The target is a serine/threonine protein kinase from Cystobacterineae, possibly a single domain of it.

Target sequence: MRIIKRSLLCLCGALLLTTSFGCPATGAGRVALRPDGTPGPEECPEEALKAMRYLRLSVGDSALATLDVNQTDTSPITLYDGPVESMLDEDLGPLESPTRLYGRVWTGGSQVVIRYYAAHPPGGDKVPICAVARLAKGQLKKLPGSKPGMAILEFSVAGVYTVNEFR

Starting nanobody, numbered sequentially along the chain: QVQLQESGGGLVQAGGSLRLSCAASGTIDLIAITGWYRQAPGKEREFVAAIKWDGGSNYADSVKGRFTISRDNAKNTVYLQMNSLKPEDTAVYYCAVLVVPRANFEISSYWGQGTQVTVSS

This is the structural model for those sequences.
């Protein structure tokens, strides 16, 4: 069994009560948005890069994942801006299924963006990672009925890819 | 390309049982989800049941406890066992699959032509 620990790395100068990648003192998960409502570039933290190298989790490793562990029904699903917990349906490199992925959803653009910052294998510690959800053609497309802050997606599953930066 | 062969529909008395089959053929890397949907006359298509690659299954509330979805990976076939059928279950039943090429995760959906299920009172 591989040991993985999620690190909430919002170094806001307060009591380390919450953390998120790249978050200054004003809140967890903050990333500058592009004019189209998608999140702008974000560096993968050095701690995550080191953890992924140690585990031999390589950039470009991919696996099928269920996008929202809290929705047991299948398609369509609804995702909201903010935190999301996904679940690996396959092994992602050394991360065995069923590993939980902790991430954030952005619904403001024409497509949904999901970035993952930590993985939590069963029986292990959380591990910092950097990964993204995507379908081919880059498409987590929103269905009719989507609203600001909320997106209806056709599929409850997507590919998850390890990355070394968020573009 | 993926092709779906549905079978097992028909006419049955209320309280009876049917087993639907959905056999997939063609070039298939990974079937992420196989689902059954149904459409009654004058109504929108609704979800019935699905089975994921990892074996997890989900059901619509209206069929929980009566319907069971299962998979035979050697045959690329998914079954829907329908027990305790009610007149309200009368519909055309469609199989759908989500196929995932492992190289790029370009999910494609494929639909069967549908099979009629009629439950008489």

All structures here are computed rather than measured, as is every judgment that a substitution strengthens, weakens or maintains binding.

The first trial changes alanine 50 to serine and tryptophan 53 to isoleucine, both in the nanobody's CDR2 loop. Ala50 rests against target Thr74, while Trp53 grazes target Leu64 and Asp89. Computed binding goes down, and the starting sequence remains the working design. The variant has no reliable pose, and the effect of the added hydroxyl cannot be separated from that of the lost ring.

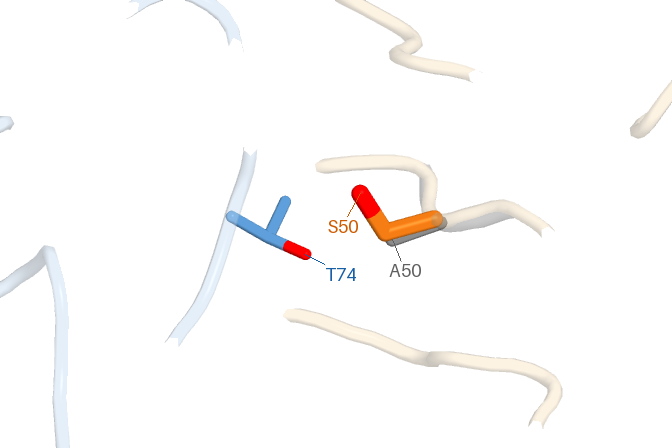
Alanine 50 to serine near target Thr74, overlaid on the earlier pose, with the old side chain gray, the new one orange and target residues blue. Here and below, any dashes link polar atoms that lie close in one sampled model; the text counts only contacts that most of the models share.

The second trial changes lysine 52 to phenylalanine, replacing a CDR2 residue that hydrogen-bonds to target Thr66. Computed binding falls, and no trustworthy complex emerges. A rigid, nonpolar ring may suit this polar patch less well than a flexible amine does.

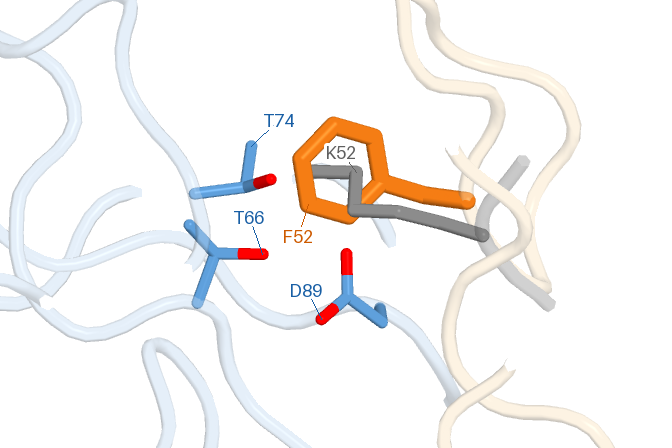
Lysine 52 to phenylalanine, with target Thr66, Thr74 and Asp89.

Next come leucine 30 to histidine in CDR1 and aspartate 54 to tyrosine in CDR2. Leu30 lies against target Leu64, and Asp54 sits near the similarly charged target Asp89. The pair lowers computed binding and leaves the pose uncertain. Any relief of repulsion may be outweighed by tyrosine's bulk or by a more polar residue beside Leu64.

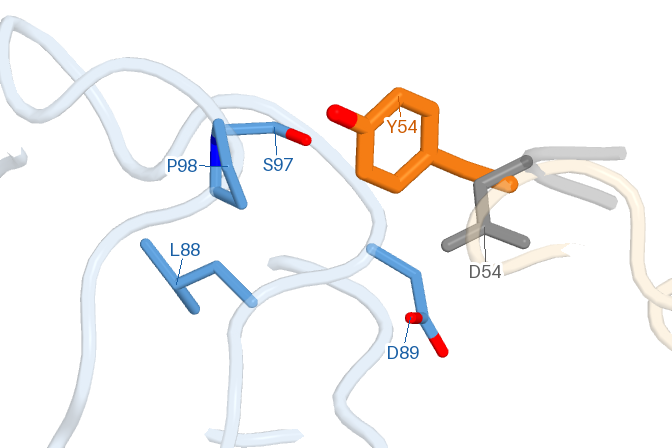
Aspartate 54 to tyrosine, overlaid on the earlier pose, with target Leu88, Asp89, Ser97 and Pro98.

The fourth trial combines lysine 52 to arginine with leucine 98 to lysine. Lys52 supplies the hydrogen bond to target Thr66, and Leu98, in CDR3, packs against target Phe155. Computed binding drops sharply, with no dependable pose. Arginine preserves the charge at 52, whereas lysine brings one to a hydrophobic contact, which makes it the likelier cause, though neither is tested alone.

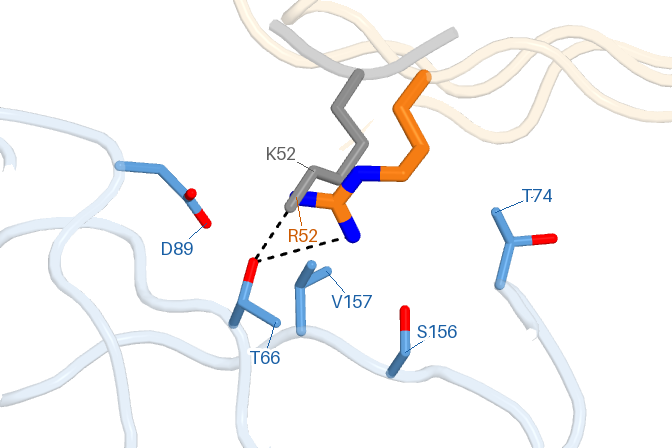
Lysine 52 to arginine, with target Thr66, Thr74, Asp89, Ser156 and Val157.

In the fifth trial, aspartate 54 to glycine removes the carboxylate beside target Asp89. Computed binding goes up, and the variant becomes the working design. Gly54 only brushes Asp89, and the gain probably comes from ending the repulsion without adding bulk. The bond from nanobody Lys52 to target Thr66 disappears, so that bond is evidently dispensable.

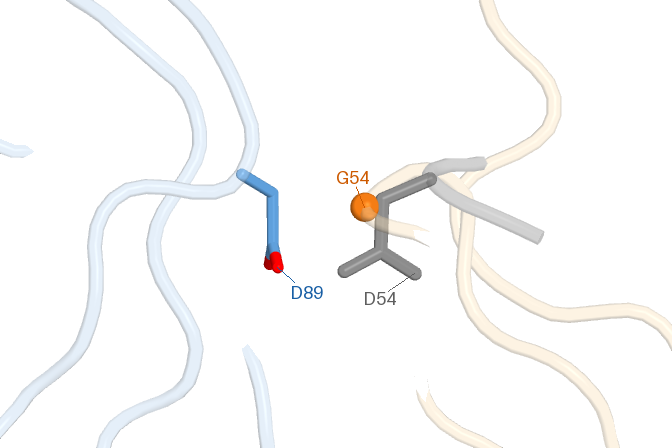
Aspartate 54 to glycine, beside target Asp89.

The sixth trial alters CDR3 with leucine 98 to tyrosine and phenylalanine 105 to valine. Leu98 meets target Phe155, while Phe105 spreads across target Ser62, Ala63, Leu64, Leu135, Gly159 and Tyr161. The result is a steep fall in computed binding. No reliable pose is found. Valine is probably too small to cover that broad surface, but tyrosine may also fit poorly at 98.

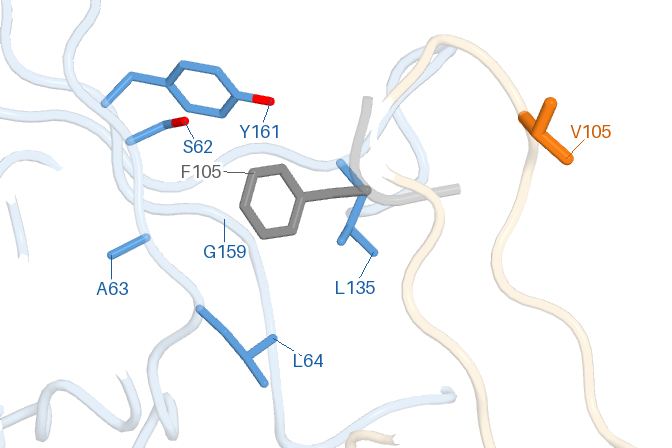
Phenylalanine 105 to valine, overlaid on the earlier pose, with target Ser62, Ala63, Leu64, Leu135, Gly159 and Tyr161.

Isoleucine 107 to proline follows, at a CDR3 position that contacts target Leu135 and Phe155. Computed binding rises, and the proline joins Gly54 in the working design. It keeps both contacts, and nanobody Val100 now packs against target Leu64. The ring may hold the loop in a favorable shape while still offering a nonpolar surface.

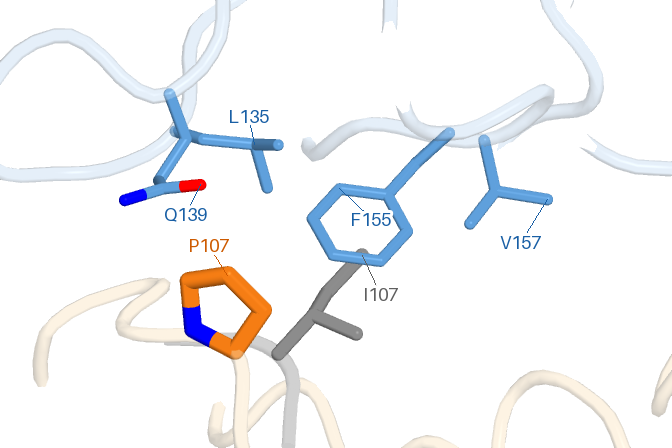
Isoleucine 107 to proline, with target Leu135, Gln139, Phe155 and Val157.

The eighth trial pairs glycine 54 to aspartate with asparagine 104 to isoleucine in CDR3. The old residues lightly touch target Asp89 and Ala136, respectively. Computed binding goes down markedly, and the pose becomes unreliable. Restored repulsion with Asp89 plausibly contributes, while the isoleucine's share is unknown.

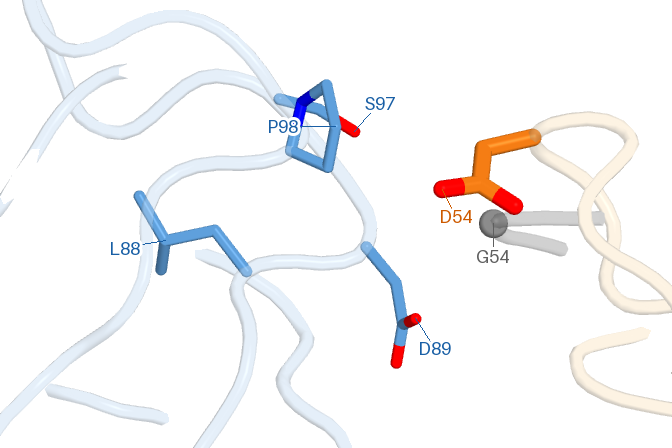
Glycine 54 to aspartate, with target Leu88, Asp89, Ser97 and Pro98.

The ninth trial makes the substitutions alanine 32 to isoleucine, in CDR1, and glycine 54 to histidine. Ala32 sits against target Leu64, and Gly54 skims target Asp89. A large decrease in computed binding follows, without a credible pose. Both substitutions enlarge a very small residue, and either could disturb how the loops settle on the target.

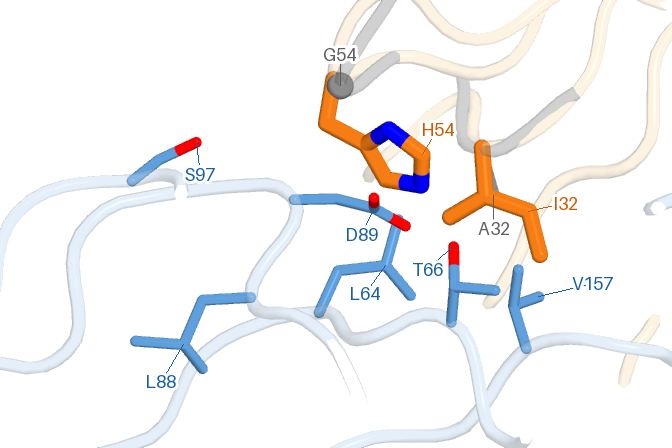
Glycine 54 to histidine and alanine 32 to isoleucine, overlaid on the earlier pose, with target Leu64, Thr66, Leu88, Asp89, Ser97 and Val157.

The tenth trial tests leucine 98 to phenylalanine alone, at the contact with target Phe155. Computed binding falls steeply, and the nanobody cannot be placed with confidence. Since both residues are hydrophobic, the site seems to select for size and shape, which may also bear on the earlier tyrosine variant.

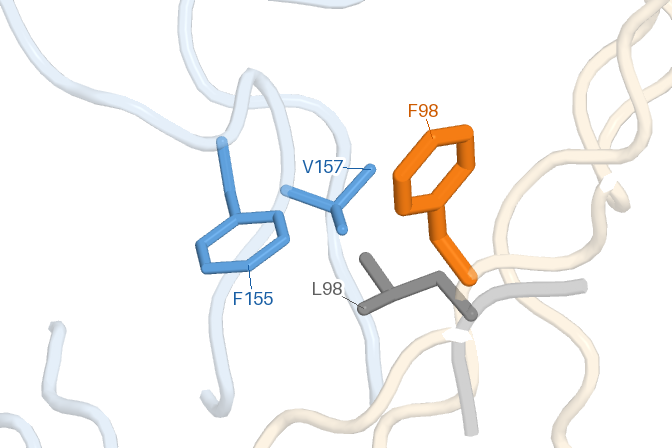
Leucine 98 to phenylalanine, with target Phe155 and Val157.

In the eleventh trial, tryptophan 53 to leucine accompanies glutamate 106 to glutamine in CDR3. Trp53 grazes target Leu64, Asp89 and Glu90. Glu106, which formed a salt bridge with target Lys137 in the starting design, now has only slight contact with that residue and target Ala136. Computed binding goes up substantially, and both substitutions enter the working design. Leu53 stays at the margin, while Gln106 and nanobody Asn104 both pack against Ala136. In CDR1, Leu30 and Ala32 lose their packing with target Leu64, as does Ile33 with target Val157. A neutral amide may let CDR3 settle closer, or the smaller leucine may let the nanobody shift; the trial does not distinguish them.

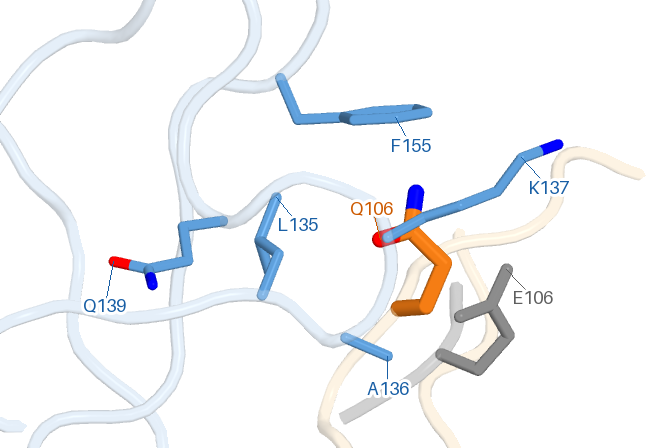
Glutamate 106 to glutamine, with target Leu135, Ala136, Lys137, Gln139 and Phe155.

The twelfth trial applies alanine 32 to isoleucine by itself. Ala32 now makes only glancing contact with target Leu64 and Val157. Computed binding drops a long way, and no convincing pose remains. Enlarging this residue is therefore costly even with Gly54 intact, perhaps because it disturbs the seating of the loops.

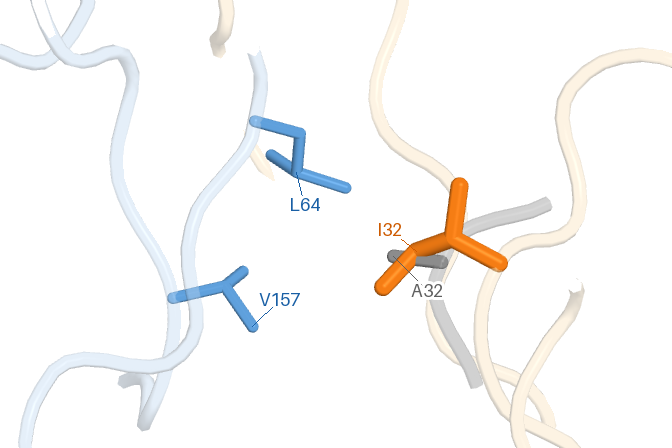
Alanine 32 to isoleucine, with target Leu64 and Val157.

Leucine 53 to isoleucine then alters a residue that just reaches target Leu64 and Asp89. This lowers computed binding. Ile53 packs against Asp89, and pressing a nonpolar branch against a carboxylate may hinder its hydration while offering little in return.

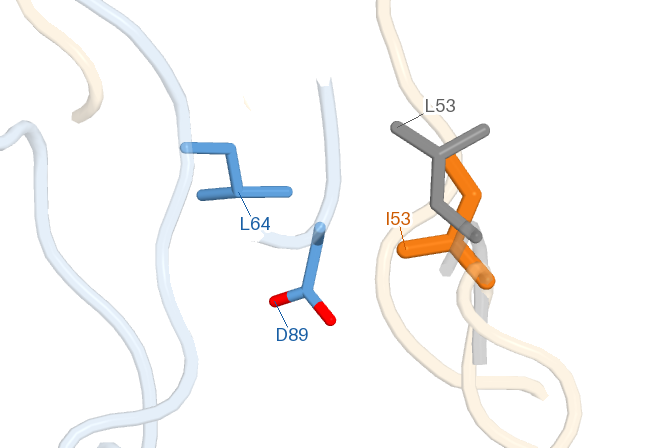
Leucine 53 to isoleucine, with target Leu64 and Asp89.

The fourteenth trial joins glycine 54 to asparagine with leucine 98 to isoleucine. Gly54 lies lightly against target Asp89 and Ser97, and Leu98 contacts target Phe155. Computed binding goes down. Yet Asn54 packs against Asp89 and hydrogen-bonds to it and to the backbone of target Leu88, Leu53 also closes on Asp89, and Ile98 still meets Phe155. These contacts do not explain the decline, which could come from either substitution.

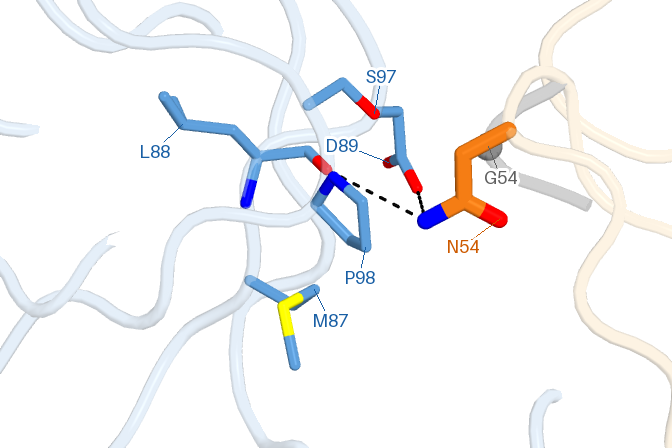
Glycine 54 to asparagine, with target Met87, Leu88, Asp89, Ser97 and Pro98.

Alanine 32 to tryptophan places a large ring where a methyl group skims target Leu64 and Val157. The loss of computed binding is large. Trp32 packs against target Leu64, Thr66, Asp89, Ser156 and Val157, and hydrogen-bonds to Asp89. Nanobody Leu30 regains target Leu64 and nanobody Arg102 bonds to the backbone of target Ser62, but Asn104 loses its packing with target Ala136. As with isoleucine, added bulk may unseat the loops, at a cost the new contacts do not repay.

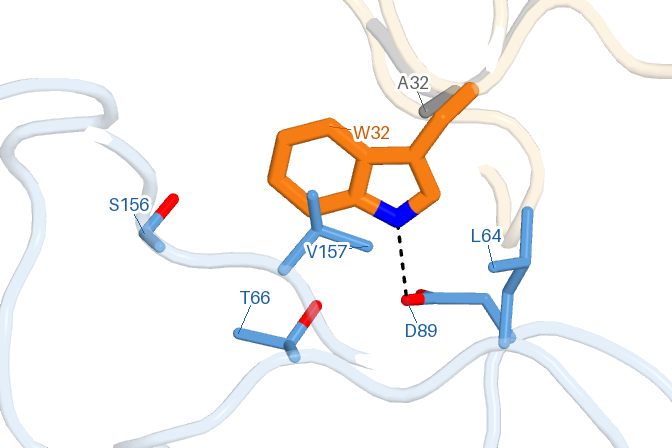
Alanine 32 to tryptophan, with target Leu64, Thr66, Asp89, Ser156 and Val157.

The best design is that of the eleventh trial, carrying tryptophan 53 to leucine, aspartate 54 to glycine, glutamate 106 to glutamine and isoleucine 107 to proline. Its computed binding is far above that of the start, and its interface is predicted with confidence.

Final sequence: QVQLQESGGGLVQAGGSLRLSCAASGTIDLIAITGWYRQAPGKEREFVAAIKLGGGSNYADSVKGRFTISRDNAKNTVYLQMNSLKPEDTAVYYCAVLVVPRANFQPSSYWGQGTQVTVSS

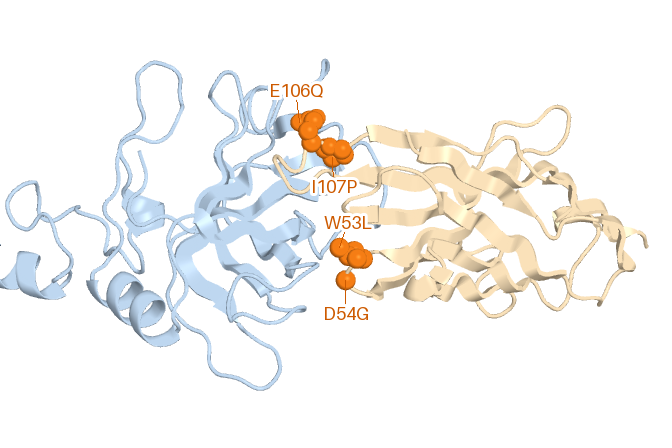
The whole final complex, with the target pale blue, the nanobody pale orange and side chains that differ from the start as orange spheres.

Against this target, the predictions favor an interface carried by CDR3 and built around nonpolar packing. Leucine at 98 meets target Phe155, valine at 100 meets target Leu64, and proline at 107 meets target Leu135 and Phe155. The broad ring of Phe105 covers target Ser62, Ala63, Leu64, Gly159 and Tyr161. Among the polar residues, Arg102 forms a salt bridge with target Glu90, Asn104 makes a backbone-to-backbone hydrogen bond with target Ala136, and a neutral Gln106 packs against the same alanine. Of these seven positions, only 98 and 107 are tested singly.

Elsewhere the predictions favor light contact, with alanine at 32, glycine at 54 and leucine over isoleucine at 53. They argue against a negative charge facing target Asp89, phenylalanine at 52 or 98, and bulky residues at 32, even when these add contacts.